User: The target is a peptidylprolyl isomerase.

Target sequence: MGVEIQRIKPGDGKTFPQEGDKVQIHYVGKLQATGEQFDSSRDRGKPFETLIGMKKVIKGVPQLSLGEKAVLTISPDYGYGAKGYPPVIPPNSTLIFEVELLKIN

Starting nanobody, numbered sequentially along the chain: QLQLVETGGGLVKPGGSLRLSCVVSGFTVRDAIMAWVRQAPGKELEWVSSIKAKGGKTYYEDSVKGRFTISTDNAKNTLYLQMSSLKPEDTAVYYCARFDGFALGFDYWGQGTQVTVSS

Structure prediction before any mutation:
């Protein structure tokens, strides 16, 4: 339900993003139902950047410490919902994101 | 640093054609998932078409299939929408946008270009 976190590589265990922090992450996003990758910052060769708490993004990053690699499982209501985002995301999709928190500020 | 600039809109009669352009800087169009999204007066944003240039995949909303063609010129880092057989229902501001799956949709947008289809 919501956002589930499976930790793969521990981070420093001490430095967590706070509201207003700029984070850089790499991610690979897949559809749980098919295993198909729908997007990847790694394929673009440029980390995804965002300000914590400022824009609507996939949840879970503030729970990771600096350097952590994790798999986030995102239920539809925390992702693209019943509408999806055709043609990329079908309706009612559970999303799997492999995420690495590269940098805070 | 990221910029998406749409041009090519205008007033056209029903049945006419227009080509919209979106010049992109700050990222490579070929590596991105790009889209055209439109907003008619008083209506919500409506996805029109998307392209994954790697792999040559294009997608269209049902009402524009066969009339609109999305394409890229990777050397010019530019996205296009060729619009033909235009109808009054196509009247809208057309936006070029980049999809980012972690951003829950489109993370960067252009300013939009007005397309008006009227007699």
């Amino acid at each position: 339900m919501g956002v589930e976190i499976q930790r793969i590589k521990p981070g420093d265990g001490k430095t967590f993003p706070q509201e207003g922090d700029k984070v850089q992450i790499h991610y690979v996003g897949k559809l749980q139902a098919t295993g198909e990758q729908f997007d990847s910052s790694r394929d673009r060769g440029k980390p995804f950047e965002t300000l914590i708490g400022m824009k609507k993004v996939i949840k879970g990053v503030p729970q990771l410490s600096l350097g952590e690699k994790a798999v986030l499982t995102i239920s539809p209501d925390y992702g693209y919902g019943a509408k999806g985002y055709p043609p990329v995301i079908p309706p009612n999709s559970t999303l799997i994101f492999e995420v690495e928190l590269l940098k805070i500020n | 640093q990221l910029q998406l600039v749409e041009t090519g809109g205008g007033l056209v009669k029903p049945g006419g054609s227009l080509r919209l352009s979106c010049v992109v800087s700050g990222f490579t169009v070929r590596d991105a998932i790009m889209a055209w999204v439109r907003q008619a007066p008083g209506k919500e944003l409506e996805w029109v078409s998307s392209i994954k240039a790697k792999g040559g995949k294009t997608y269209y909303e049902d009402s524009v299939k066969g009339r609109f063609t999305i394409s890229t010129d990777n050397a010019k880092n530019t996205l296009y929408l060729q619009m033909s057989s235009l109808k009054p229902e196509d009247t809208a501001v057309y936006y070029c946008a980049r999809f980012d799956g972690f951003a829950l949709g489109f993370d960067y947008w252009g300013q939009g270009t007005q397309v008006t289809v009227s007699s």

Reply: All structures and binding changes here are computational predictions, not experimental observations.

User: Does combining D to N at position 31, D to N at position 100 and A to E at position 103 make this binder stickier?

Reply: No, it is predicted to be less sticky. In the parent sequence, binder D100 forms a salt bridge with target R44 and a hydrogen bond with target Y27. Binder A103 rests on target F48, and binder D31 grazes target R44. The mutant has no reliable pose. Losing the salt bridge or putting a charge against an aromatic ring could hurt, but the mutations are not separated.

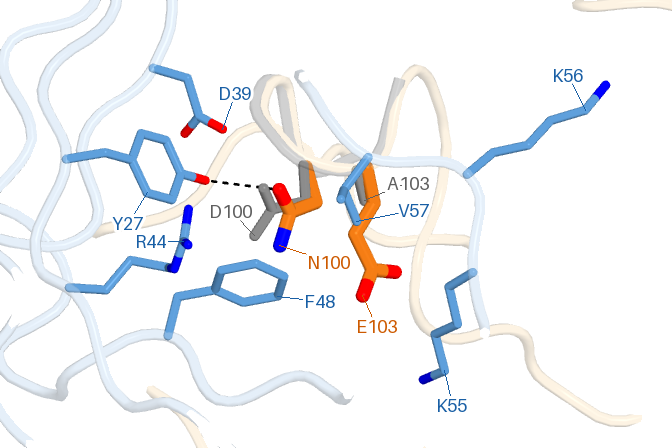
D to N at position 100 and A to E at position 103 near target Y27, R44 and F48, with old side chains gray, new ones orange and target residues blue. Only one of the repeated predictions is pictured each time, with dashes for its possible hydrogen bonds; the discussion ignores those that don't recur across predictions.

User: Sort M to L at position 34 into one of three bins: stronger binder, weaker binder or no change.

Reply: No change is predicted. Neither side chain at this CDR1 position keeps steady contact with the target. The parent sequence stays.

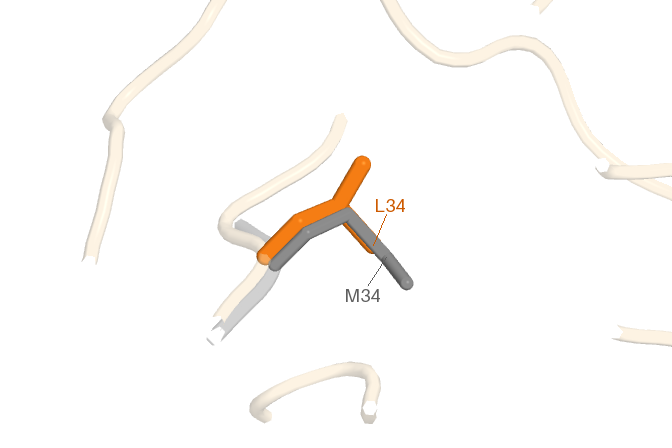
M to L at position 34, with no target residue close enough to draw.

User: Can I order Y to F at position 59 without worrying about losing binding?

Reply: Yes, binding is expected to hold steady. Either ring at this CDR2 position lies against target P87, so the hydroxyl seems dispensable. The mutation is not carried forward.

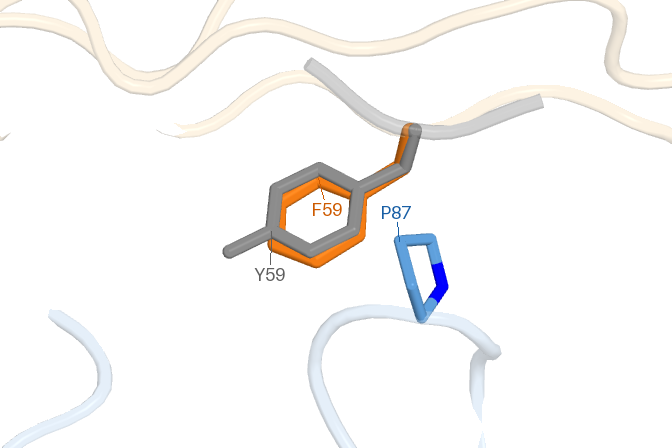
Y to F at position 59 beside target P87.

User: Before I put D to G at position 31 on the order sheet, does it hurt binding?

Reply: No, it is actually predicted to help. In CDR1, D31 only brushes target R44, and G31 lightly touches target S40, D43 and R44. The gains come elsewhere: binder T28 makes a backbone hydrogen bond with target R44, binder A32 settles against that arginine, and binder L2 meets target K46. Binder G105 loses its backbone hydrogen bond to target Y80.

Removing an acidic side chain near target D43, or adding glycine's flexibility, may let the loop fit more closely. This mutant becomes the parent sequence.

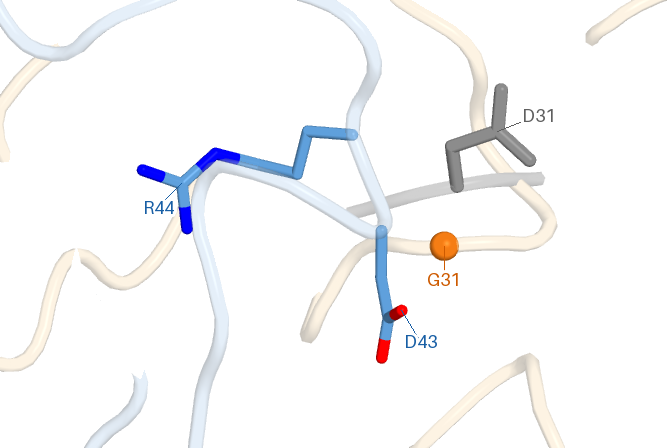
D to G at position 31 near target D43 and R44.

User: Does Y to F at position 59 make this new parent sequence stickier?

Reply: No, it is modelled as about equally sticky. Both rings again contact target P87, and the parent sequence keeps Y59.

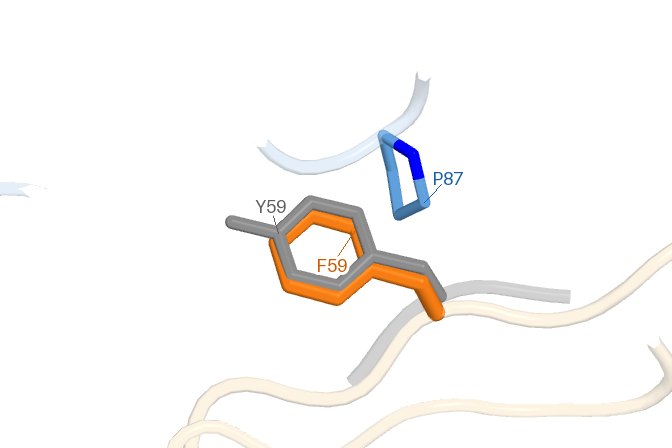
Y to F at position 59 next to target P87.

User: Stronger, weaker or no change: D to E at position 100, G to Y at position 101 and F to L at position 106?

Reply: A far weaker binder is predicted. In the parent's CDR3, D100 pairs with target R44, the G101 backbone hydrogen-bonds to target Y27, D39 and Y80, and F106 leans on target Y85. The mutant cannot be placed with confidence. Tyrosine may not fit where glycine approaches so closely, though any of these mutations could contribute.

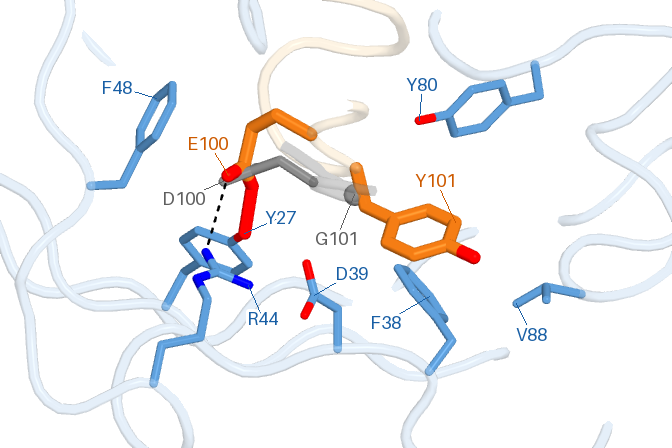
G to Y at position 101 and D to E at position 100 near target Y27, D39, R44 and Y80.

User: Can I safely order Y to M at position 59, D to R at position 100 and L to W at position 104 together?

Reply: No, predicted binding drops sharply. Binder Y59 normally touches target P87, D100 pairs with target R44, and L104 nestles among target K56, V57, I58, G79 and Y80. No dependable pose emerges for the mutant. Arginine may repel target R44, and tryptophan may overfill the leucine's space.

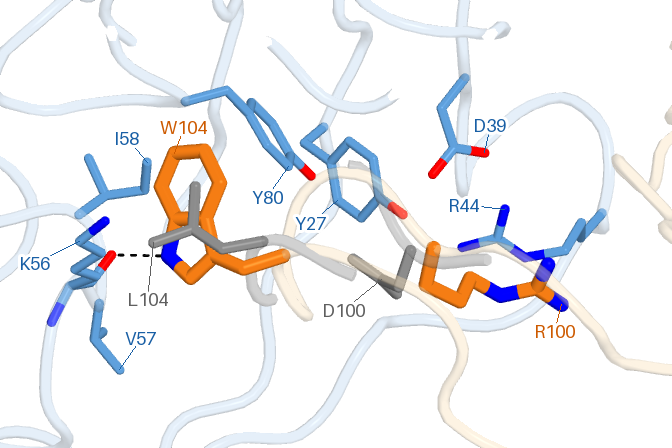
L to W at position 104 and D to R at position 100 near target R44, V57, I58 and Y80.

User: Before I order I to K at position 33, F to I at position 99 and D to K at position 100, does that combination hurt?

Reply: Yes, predicted binding suffers badly. Binder I33 and F99 both contact target D39 and V88, with F99 also reaching target Y80 and Y85. The mutant's contacts are uncertain. It replaces both hydrophobic residues and reverses the charge facing target R44, so no single mutation can be blamed.

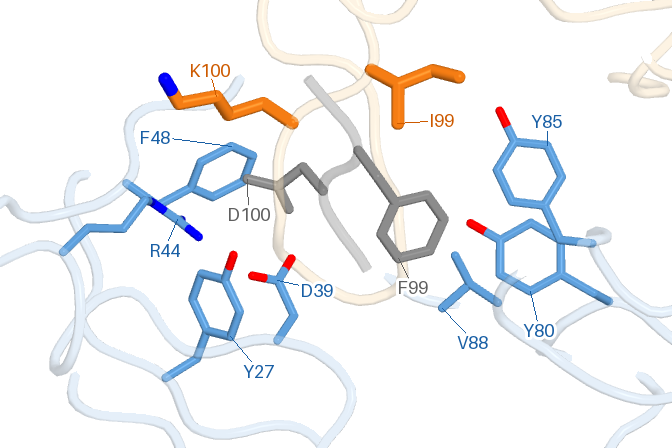
D to K at position 100 and F to I at position 99 near target R44, Y80, Y85 and V88.

User: Do G to K at position 31, F to P at position 99 and G to D at position 105 make the binder stickier?

Reply: No, it is computed to be far less sticky. In the parent sequence, G31 skims target S40, D43 and R44, while G105 skims target Y80 and Y85, the rings that binder F99 lies against. The mutant has no trustworthy pose. Proline removes an aromatic ring and restricts the backbone, and replacing the glycines may crowd the loops.

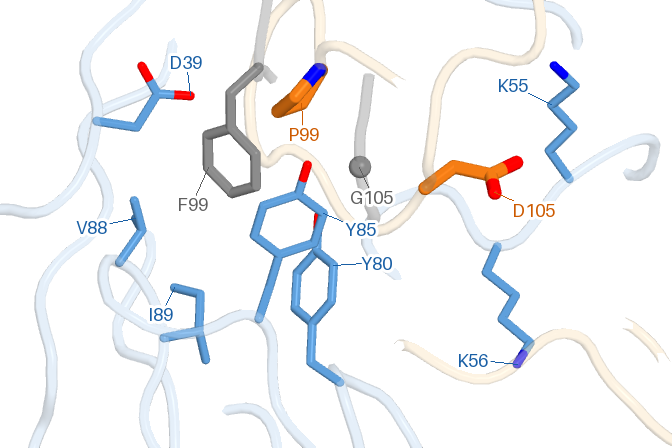
F to P at position 99 and G to D at position 105 near target K56, Y80, Y85 and V88.

User: Which bin fits D to V at position 100, A to W at position 103 and D to E at position 107: stronger, weaker or unchanged?

Reply: Much weaker, by prediction. Binder D100 and A103 sit against target F48, which binder D107 just reaches. The mutant's placement is unresolved. Valine cannot reproduce the aspartate's polar bonds, and tryptophan may be too bulky for the alanine's spot.

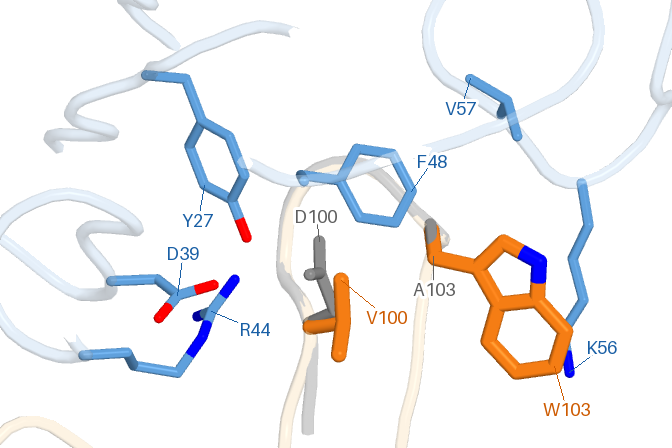
D to V at position 100 and A to W at position 103 near target Y27, R44 and F48.

User: Can I order F to M at position 27, M to L at position 34 and Y to F at position 59 without losing binding?

Reply: Yes, binding is expected to improve. In CDR1, F27 hardly reaches target R44, whereas M27 lies against it. Binder L34 makes no lasting contact, and F59 stays on target P87. Binder F106 gains a backbone hydrogen bond to target Y85, while binder L2 and R98 lose their packing against target K46 and R44, respectively.

Flexible methionine may fit along the arginine better than a rigid ring does. The other mutations are each neutral in earlier mutants, but M27 is not tested alone, so the gain belongs to the combination. All three enter the parent sequence.

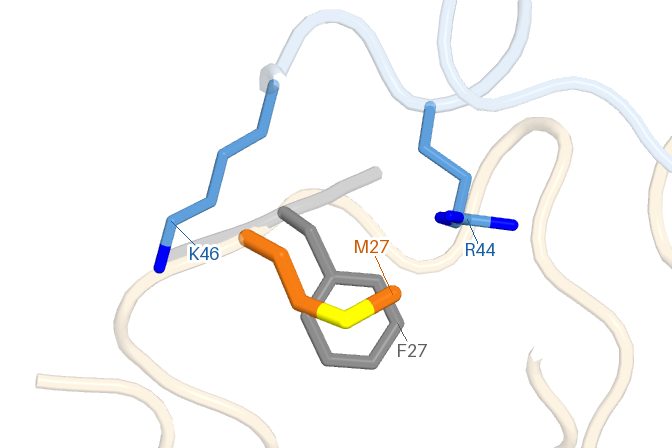
F to M at position 27 near target R44 and K46.

User: Before F to S at position 99 goes on the order sheet, does it hurt binding?

Reply: Yes, modelled binding suffers greatly. Binder F99 fits against target D39, Y80, Y85 and V88, and the mutant has no convincing pose. Small, polar serine probably leaves this largely hydrophobic patch uncovered.

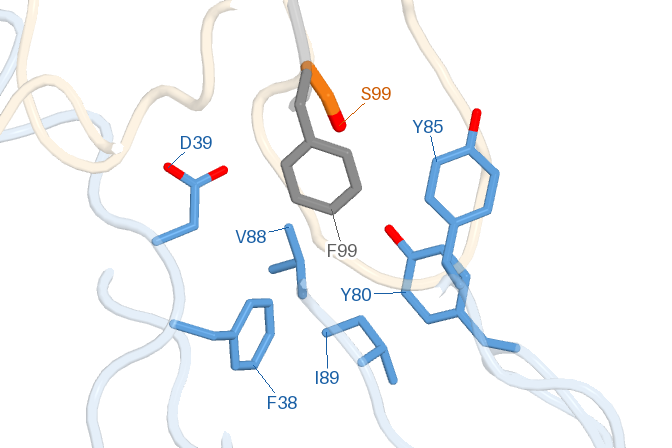
F to S at position 99, laid onto the parent's pose, near target D39, Y80, Y85 and V88.

User: Does F to I at position 99, on its own, make the binder stickier?

Reply: No, it is predicted to be far less sticky. Its contacts cannot be assigned reliably. Hydrophobicity alone seems insufficient, perhaps because branched isoleucine lacks the flat face that phenylalanine offers target Y80 and Y85.

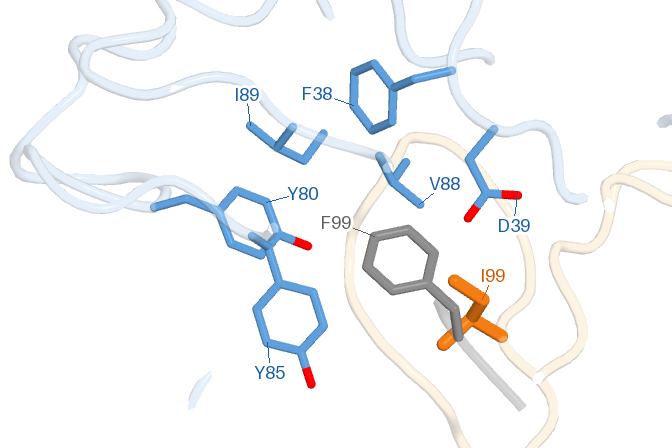
F to I at position 99, laid onto the parent's pose, near target Y80, Y85 and V88.

User: Sort F to V at position 102: stronger binder, weaker binder or no change.

Reply: A far weaker binder is expected. Binder F102 reaches into a hydrophobic pocket lined by target I25, Y27, F48, I58, V61, F97 and V99, and its backbone hydrogen-bonds to that of target I58. The mutant finds no clear pose. Valine is probably too short to fill the pocket.

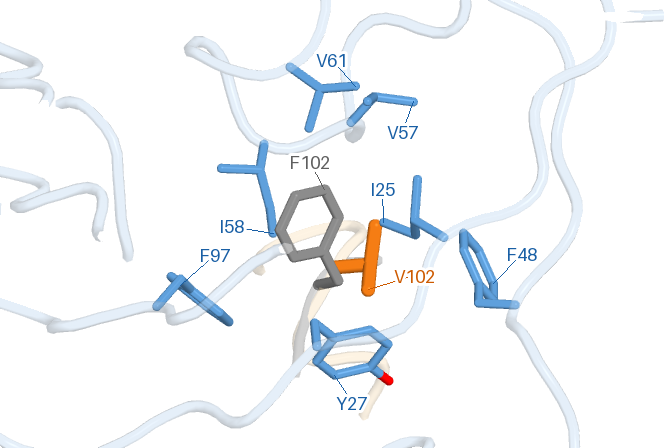
F to V at position 102 among target I25, Y27, F48, I58, V61 and F97.

User: Can I order the reversal, F to Y at position 59, without worrying?

Reply: Yes, predicted binding holds steady. Tyrosine keeps the contact with target P87, which suggests F59 contributes little to the earlier combined gain. The parent sequence retains F59.

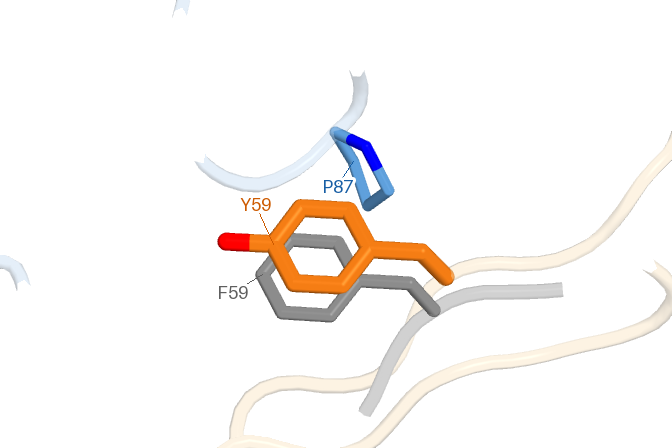
F to Y at position 59 beside target P87.

User: Before I order F to V at position 99, does it hurt binding?

Reply: Yes, computed binding suffers severely. The ring that meets target Y80 and Y85 is gone, and no reliable pose remains. As with serine and isoleucine, a smaller, nonaromatic side chain appears unable to replace it.

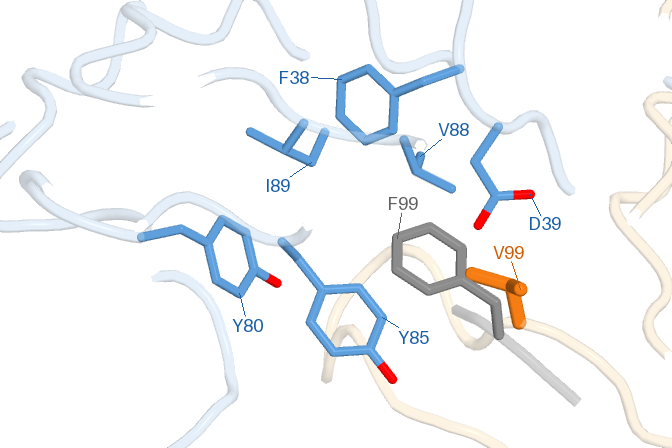
F to V at position 99 near target D39, Y80, Y85 and V88.

User: Does D to W at position 100 make the binder stickier?

Reply: No, it is modelled as far less sticky. Binder W100 presses against target Y27, S41, R44 and F48, but lacks the aspartate's hydrogen bond to Y27 and salt bridge with R44. Elsewhere, binder K57 gains a salt bridge with target E36, F99 a backbone hydrogen bond to target R44, and F102 a contact with target V57.

Like charges are also relieved, between binder D100 and target D39 and between binder R98 and target R44. The aspartate's polar bonds seem to outweigh all of this, so the parent sequence stays.

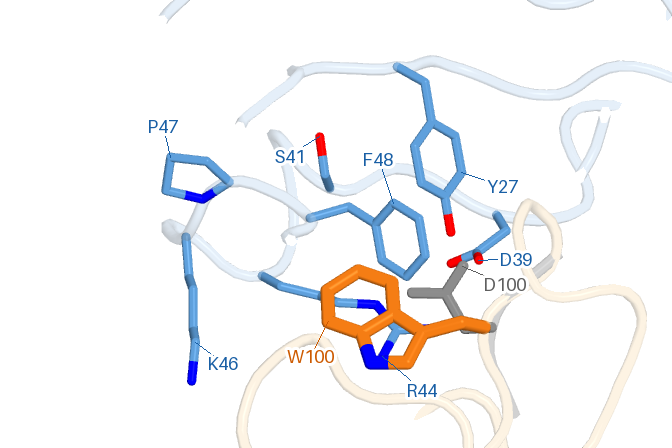
D to W at position 100 near target Y27, S41, R44 and F48.

User: Stronger, weaker or unchanged: I to R at position 33, K to R at position 54 and G to P at position 105?

Reply: Far weaker is the prediction. In the parent sequence, I33 touches target D39, K54 forms a salt bridge with target D43, and the G105 backbone again hydrogen-bonds to target Y80. The mutant cannot be positioned reliably. Arginines might seem suited to those acidic neighbours, but their bulk or proline's rigid backbone could interfere, and the cause remains open.

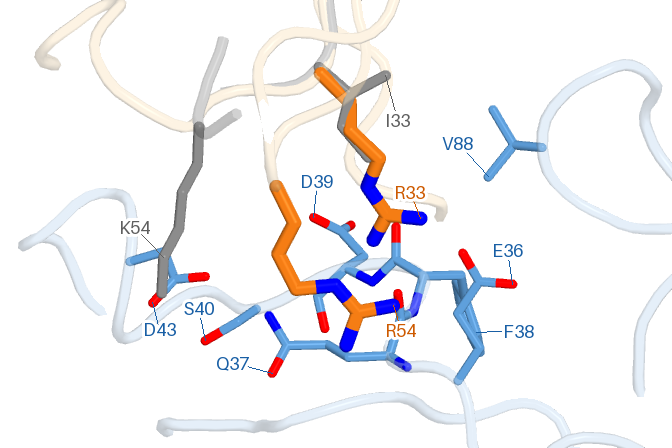
I to R at position 33 and K to R at position 54, laid onto the parent's pose, near target D39, D43 and V88.

User: Can I order T to Y at position 28 without losing binding?

Reply: Yes, binding is predicted to improve. In CDR1, T28 rests against target R44. Y28 keeps that contact, extends to target G45 and forms a backbone-to-backbone hydrogen bond with target R44. Binder R98 regains its packing against that arginine, and F102 reaches target L72. Binder W47 loses contact with target P87, and F106 loses its hydrogen bond to target Y85.

The larger ring may help seat CDR1 along this edge of the site. This mutant becomes the parent sequence.

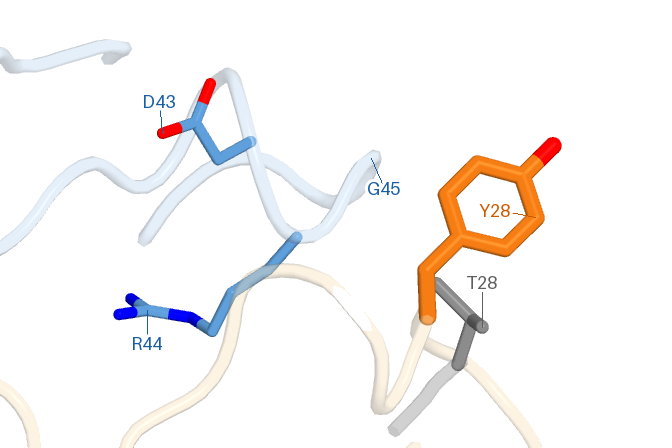
T to Y at position 28 near target D43, R44 and G45.

User: Which design is best overall?

Reply: That last mutant, which is predicted to bind far better than the start, with moderate confidence in its interface. It carries F to M at position 27, T to Y at position 28, D to G at position 31, M to L at position 34 and Y to F at position 59.

Final sequence: QLQLVETGGGLVKPGGSLRLSCVVSGMYVRGAILAWVRQAPGKELEWVSSIKAKGGKTFYEDSVKGRFTISTDNAKNTLYLQMSSLKPEDTAVYYCARFDGFALGFDYWGQGTQVTVSS

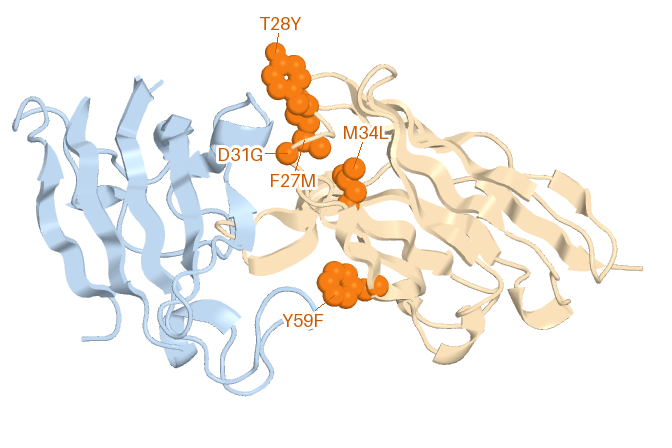
The whole final complex, with the target pale blue, the binder pale orange and side chains that differ from the start as orange spheres.

User: What does this target want from a binder?

Reply: The predictions favor keeping the CDR3 core: a large hydrophobic ring at position 102 to fill the pocket, phenylalanine at 99 against target Y80 and Y85, and aspartate at 100 to bond with target Y27 and R44. Binder G101, A103, L104 and G105 also look worth keeping, although they change only in combinations.

In CDR1, the predictions favor a close fit around target R44, with glycine at 31, tyrosine at 28 and possibly methionine at 27. Position 59 accepts tyrosine or phenylalanine, and 34 accepts methionine or leucine. They disfavor smaller, nonaromatic side chains at 99 and 102, and trading the polar bonds of D100 for bulk.